# Substitutions in a nanobody against a bacterial DUF1330 domain-containing protein

Target, a bacterial DUF1330 domain-containing protein: MPAYFIVEVHVTNPEPYAAYRDLATASVARHGGRFLARGGAVTALEGDWQPERFVIIEFPSVDAAKAFYTSADYQEALQVRLANSVGKAFIVEGYSPPM

Starting nanobody, numbered sequentially along the chain: QVQLVESGGGLVQAGGSLRLSCAASGFTGSIPQMAWYRQAPGKEREWVAAIFPPLGEIRYADSVKGRFTISRDNAKNTVYLQMNSLKPEDTAVYYCNVNAANPSGWTGSYWGQGTQVTVSA

Computed backbone of the complex, before any changes:
Amino acid sequence: MPAYFIVEVHVTNPEPYAAYRDLATASVARHGGRFLARGGAVTALEGDWQPERFVIIEFPSVDAAKAFYTSADYQEALQVRLANSVGKAFIVEGYSPPM
Amino acid sequence: QVQLVESGGGLVQAGGSLRLSCAASGFTGSIPQMAWYRQAPGKEREWVAAIFPPLGEIRYADSVKGRFTISRDNAKNTVYLQMNSLKPEDTAVYYCNVNAANPSGWTGSYWGQGTQVTVSA
Repeated sequence: MPAYFIVEVHVTNPEPYAAYRDLATASVARHGGRFLARGGAVTALEGDWQPERFVIIEFPSVDAAKAFYTSADYQEALQVRLANSVGKAFIVEGYSPPM
Repeated sequence: QVQLVESGGGLVQAGGSLRLSCAASGFTGSIPQMAWYRQAPGKEREWVAAIFPPLGEIRYADSVKGRFTISRDNAKNTVYLQMNSLKPEDTAVYYCNVNAANPSGWTGSYWGQGTQVTVSA
């Protein structure tokens, strides 16, 4: 079952935040993930909520997503992210429809 | 006001032990991660160990596995690093790092001032 690491980010320091993007790209690839959304335009439909930056990363499993998040290389990237932003993040188990 | 206070550093001979403590105060939300980092002279800061309370997981850098143990006292919001079988290459400034949410649920990162650990041959 695939799993999705999902994060909403409020960037506080845009220029230093850019270094995180490079580190995150390398870490996601190392851990078998792929970006499905990465700060693309958001069209709000319901609720009183307009995300600024929304990122969705697909992993092969919940365990792979957890291993990514807790890994040394991602934790070093996360240090840069949280120095230059604040975040809300979670892992959600995916759905594989019948063939 | 979020504050992190490290203690327990010092000078020790190779093979010895030290226990570092980080007292964390002022947190009002969840704590997704508590960690130790270190920085040796002329080197980049490196991750050493972490606890991830929501996941119930602990991780160590390969260079310290089997020698260092990270632990947490939930009642006091204190994280510890027990360092055994110390080597001269463990000499560094050790930093406590905590990622914590504010009341609105936004997670930020907090750092202590560091405590010096020196391991003599």

All structures, and all judgments of whether a substitution strengthens, weakens or maintains binding, are computed rather than measured.

## F52E and G108Y

The binder's F52, in CDR2, rests against target Y69, T70 and Q75, while G108 in CDR3 grazes target L82 and V86. With F52E and G108Y, predicted affinity falls sharply. No reliable binding pose emerges. Replacing a packed ring with a carboxylate may be costly, but the two effects are not separated.

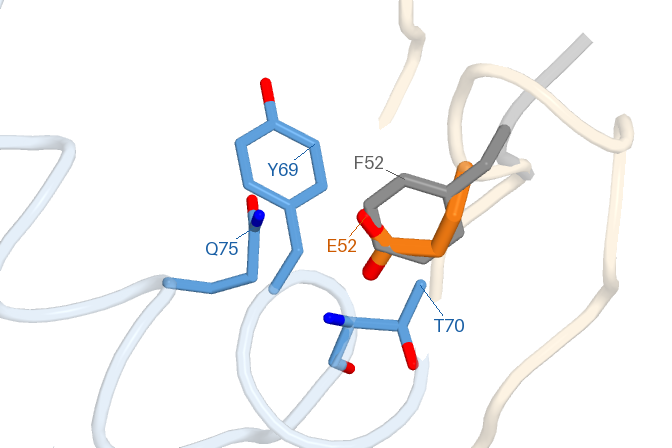
F52E laid onto the parent pose, with the old side chain gray, the new one orange and target Y69, T70 and Q75 blue. In every panel, a dashed line is a polar contact in that particular model; the discussion ignores those that don't recur across predictions.

## Q33G, F52I and G105A

F52I removes the same ring, while Q33G in CDR1 and G105A in CDR3 alter residues that brush target Q75 and G87/K88, respectively. Predicted affinity falls steeply, and the binder cannot be placed confidently. Hydrophobicity alone may not suffice at position 52, although either accompanying substitution could be responsible.

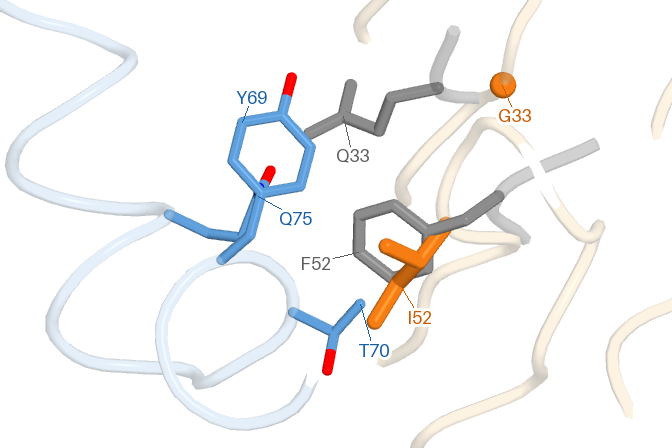
F52I and Q33G laid onto the parent pose beside target Y69, T70 and Q75.

## P32L, F52H and G105D

This mutant combines F52H and G105D with P32L, at a CDR1 proline in marginal contact with target Y69. Predicted affinity falls. The binder adopts a different pose: L32 meets target Q79 and L82, while H52 hydrogen-bonds to the Q79 backbone and lies against L82 and A83. D105 has no stable partner. The shift suggests that F52 may help hold the original orientation.

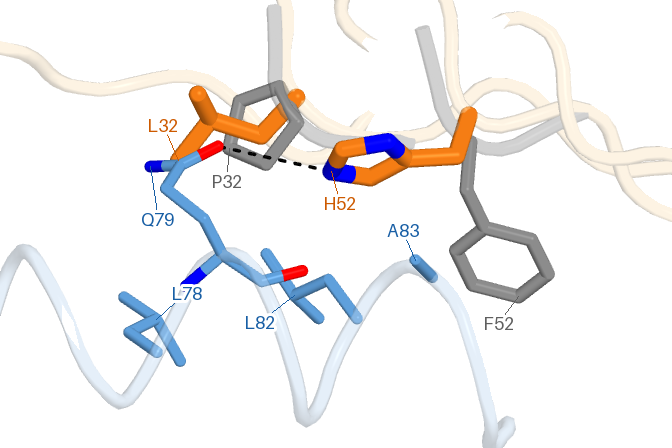
F52H and P32L near target L78, Q79, L82 and A83, with the parent binder laid onto the new pose.

## R59T, N99Y and S104G

R59 in CDR2 hydrogen-bonds to target T70; in CDR3, N99 contacts target L82 and S104 skims K88. Together, R59T, N99Y and S104G cause a large fall in predicted affinity and leave the pose uncertain. Crowding by the bulky tyrosine is one possible cause, and loss of the arginine contact another.

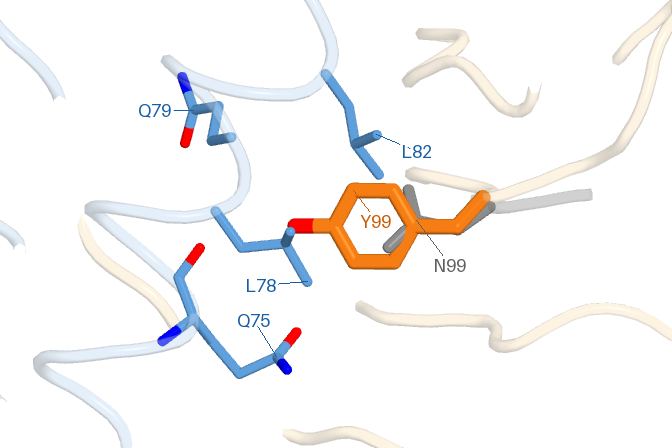
N99Y laid onto the parent pose among target Q75, L78, Q79 and L82.

## S104G

Alone, S104G removes the small side chain near target K88. Predicted affinity is essentially unchanged. G104 makes no persistent contact, so the serine appears dispensable, pointing to R59T or N99Y in the preceding loss.

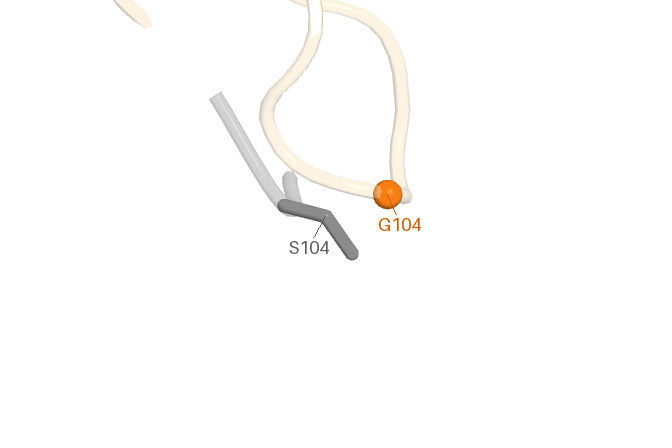
S104G, with no target residue close enough to draw.

## G108R

G108R puts a long side chain on the CDR3 glycine that grazes target L82 and V86. Predicted affinity rises, and this mutant becomes the parent sequence. R108 packs against V86, while neighboring binder T107 gains contact with L82 and an additional hydrogen bond to the target G87 backbone. Arginine's aliphatic stem probably covers the nonpolar valine and helps seat the loop.

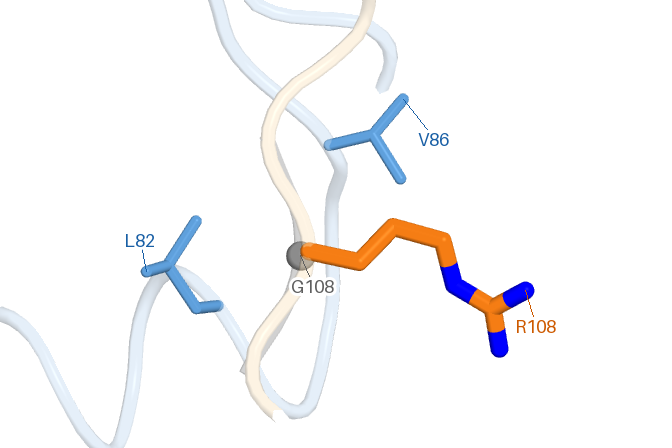
G108R beside target L82 and V86.

## P32I, N99M and W106N

W106 in CDR3 spreads across target strand residues E8, V9, H10, V86, G87 and K88. Here W106N accompanies P32I and N99M, near target Y69 and L82, respectively. Predicted affinity falls far below the parent's, with no dependable pose. A small amide is unlikely to replace the broad indole surface, though the other substitutions may contribute.

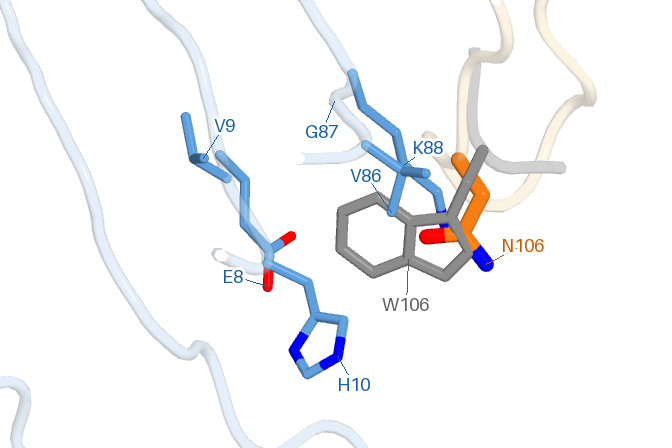
W106N laid onto the parent pose against target E8, V9, H10, V86, G87 and K88.

## R59L, N99D and T107S

R59L removes the binder's hydrogen-bond donor to target T70, N99D adds charge beside target L82, and T107S trims a residue touching L82 and G87. The fall in predicted affinity is large. No convincing complex forms, perhaps because aspartate is poorly solvated against leucine, but its effect is not isolated.

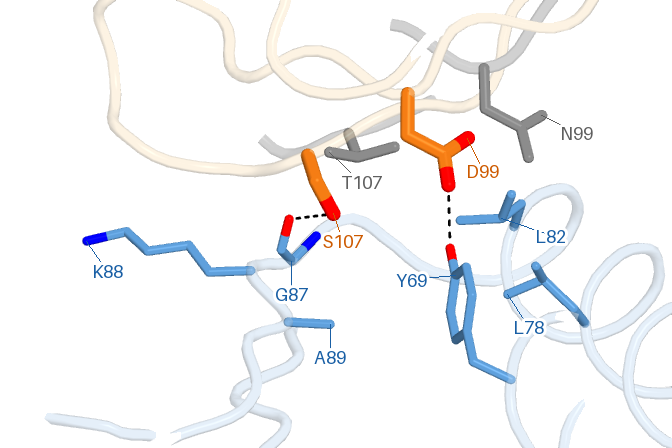
T107S and N99D with target Y69, L78, L82, G87, K88 and A89.

## G56D and N99L

G56D changes a CDR2 residue with no lasting target contact, and N99L replaces the amide beside target L82. Predicted affinity rises, and both substitutions enter the parent sequence. L99 still contacts L82, while D56 remains unengaged. Binder Q33 and Y37 gain hydrogen bonds to target Q75 and Q79, respectively, and framework W47 gains packing against Q75. Meanwhile, binder L55 releases K66, and W106 releases V9 and H10. Leucine plausibly suits its nonpolar neighbor better, although a contribution from D56 cannot be excluded.

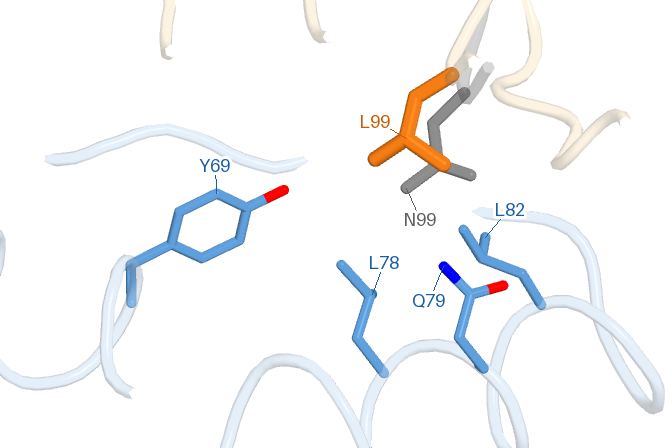
N99L among target Y69, L78, Q79 and L82.

## S104G and S109G

This mutant pairs S104G, near target K88, with S109G, at a CDR3 serine that hydrogen-bonds to target Q79 and touches L82. Predicted affinity falls. G109 keeps neither contact; binder W47 also loses target E76, and T107 loses L82, although L55 and W106 recover their earlier partners. Since S104G was neutral before, the missing S109 side chain is the likelier cause.

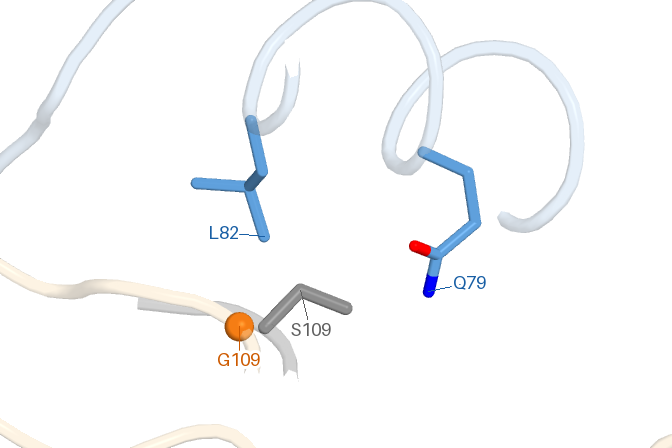
S109G beside target Q79 and L82.

## Q33N, W106Y and S109G

Q33N shortens the binder's hydrogen-bond partner for target Q75, W106Y shrinks the ring over target E8 and V86 to K88, and S109G removes the hydroxyl facing Q79. These substitutions lower predicted affinity. N33 retains its bond, and Y106 keeps the packing while hydrogen-bonding to E8. The contact losses of the previous mutant recur, implicating S109G and leaving the merit of tyrosine unresolved.

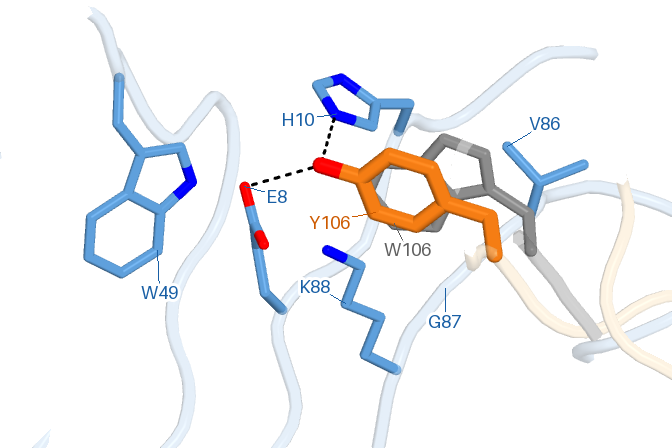
W106Y with target E8, H10, W49, V86, G87 and K88.

## F52R, L99P and T107Y

F52R replaces the ring against target Y69, T70 and Q75. L99P and T107Y alter residues touching target L82, with T107 also pairing with the G87 backbone. Predicted affinity falls heavily, and the pose is unresolved. Added charge, a proline-constrained backbone and extra bulk could each disrupt the fit.

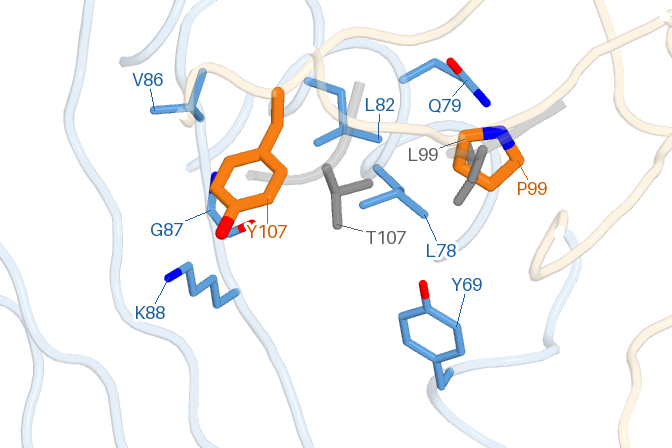
T107Y and L99P laid onto the parent pose near target residues including Q79, L82, V86 and G87.

## S104G

S104G is now made alone in the parent sequence carrying D56, L99 and R108, where the serine lightly touches target K88. Predicted affinity holds about steady. Glycine keeps that faint contact, supporting S109G as the source of the loss when the two were paired.

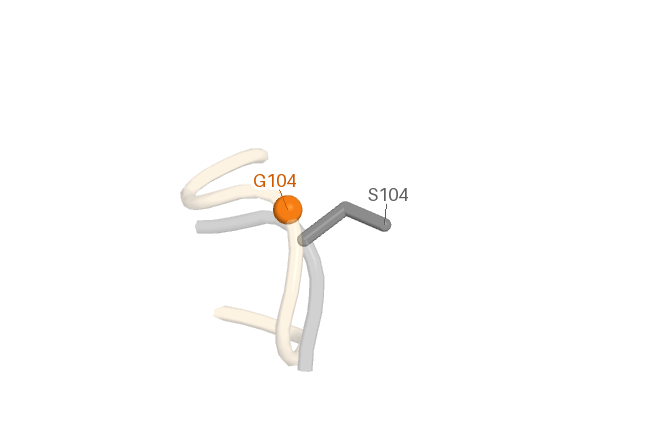
S104G, with no target residue within drawing range.

## P32N, P53I and S104G

P32N and P53I replace CDR1 and CDR2 prolines that lack stable target contacts, while S104G again removes the serine near target K88. Predicted affinity rises, and all three are carried forward. G104 forms a backbone hydrogen bond to K88, binder L55 regains target K66, and W106 regains V9 and H10. Neither N32 nor I53 engages the target steadily, so any benefit from them is presumably indirect, perhaps through loop relaxation.

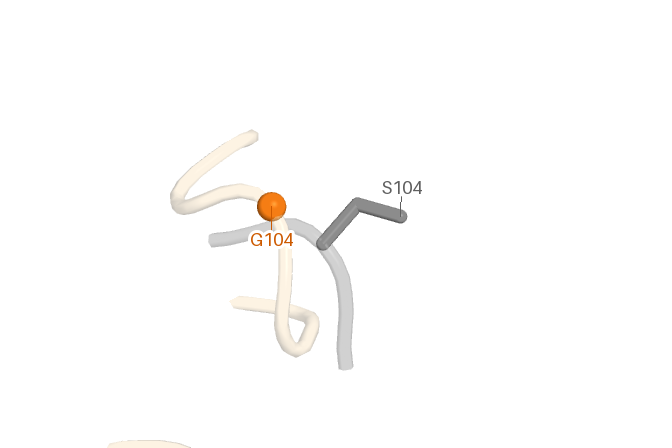
S104G in the triple mutant, with no target residue near enough to show.

## R59H and T107S

R59H changes an arginine that now only brushes target T70, and T107S removes a methyl group from the residue contacting target L82 and G87. Little changes in predicted affinity, and the parent sequence is retained. H59 packs against T70, while S107 preserves the backbone pairing with G87 but loses the additional bond and the L82 contact. These changes may be minor or may offset each other.

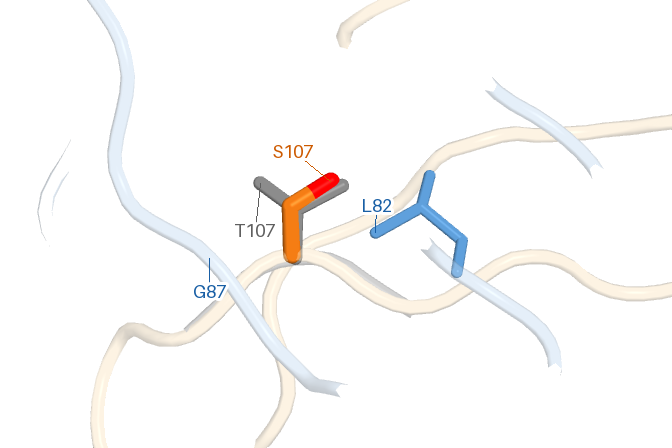
T107S beside target L82 and G87.

## G104S

G104S restores serine where the binder backbone hydrogen-bonds to target K88. Predicted affinity stays level, and the parent keeps glycine. S104 makes only glancing contact with K88, so that bond appears to add little. The earlier gain therefore probably involves P32N, P53I or both, though direct contacts do not explain it.

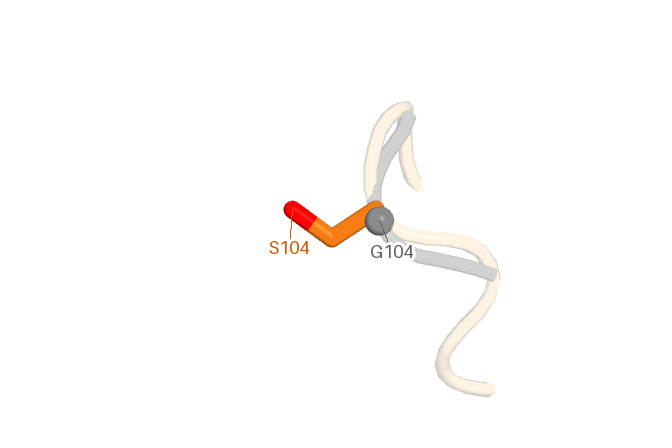
G104S, with no target residue close enough to appear.

## N97Y, G104D and S109T

N97Y and S109T enlarge CDR3 residues that hydrogen-bond to target Q79, and G104D adds an acid near target K88. Predicted affinity falls sharply. Y97 still bonds to Q79, but T109 keeps only its packing on L82, and D104 disengages. Framework Y37 loses its bond to the target Q75 backbone, and W47 loses E76. Extra bulk around Q79 may displace the framework from the helix, although no substitution is isolated.

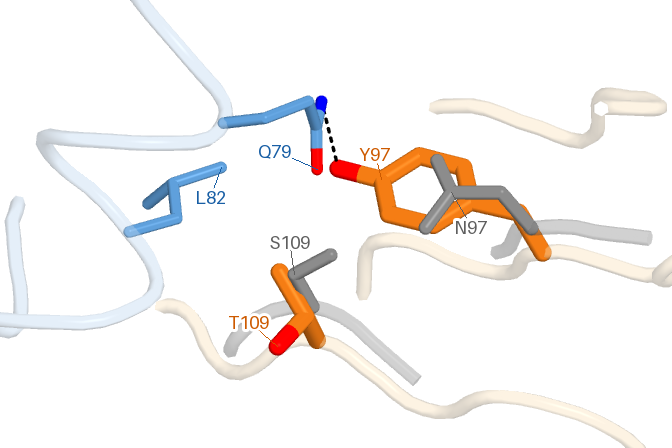
S109T and N97Y beside target Q79 and L82.

## The resulting design

The best design carries P32N, P53I, G56D, N99L, S104G and G108R. Its predicted affinity is far above that of the starting nanobody, and its interface is modelled with confidence.

Final sequence: QVQLVESGGGLVQAGGSLRLSCAASGFTGSINQMAWYRQAPGKEREWVAAIFIPLDEIRYADSVKGRFTISRDNAKNTVYLQMNSLKPEDTAVYYCNVLAANPGGWTRSYWGQGTQVTVSA

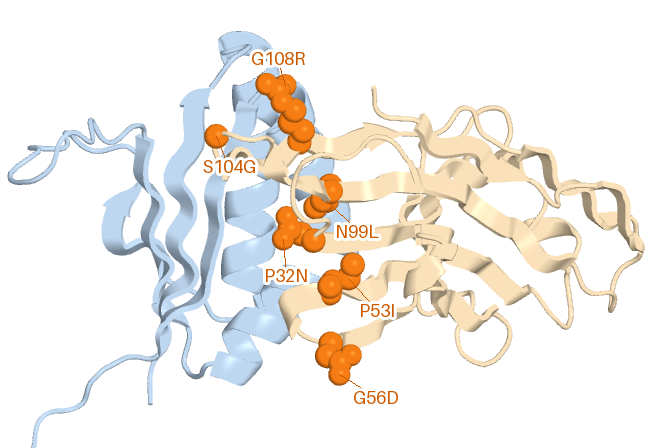
The whole final complex, with the target pale blue, the binder pale orange and side chains that differ from the start as orange spheres.

Along the target's strands, the predictions favor a broad aromatic at binder position 106, a small residue at 107 pairing with the G87 backbone, and arginine at 108 against V86. Along its helices, they favor binder F52 against Y69, T70 and Q75, leucine at 99 beside L82, and framework W47 against A72, Q75 and E76. Hydrogen bonds complete this surface, with binder Q33 serving target Q75, and Y37, N97 and S109 serving Q79.

Binder position 104 accepts glycine or serine, and replacing the prolines at 32 and 53 appears helpful. The predictions disfavor removing the S109 side chain. On the weaker evidence of combined substitutions, they also disfavor replacing F52, placing a small polar residue at 106, putting charge, proline or an aromatic at 99, and crowding target Q79.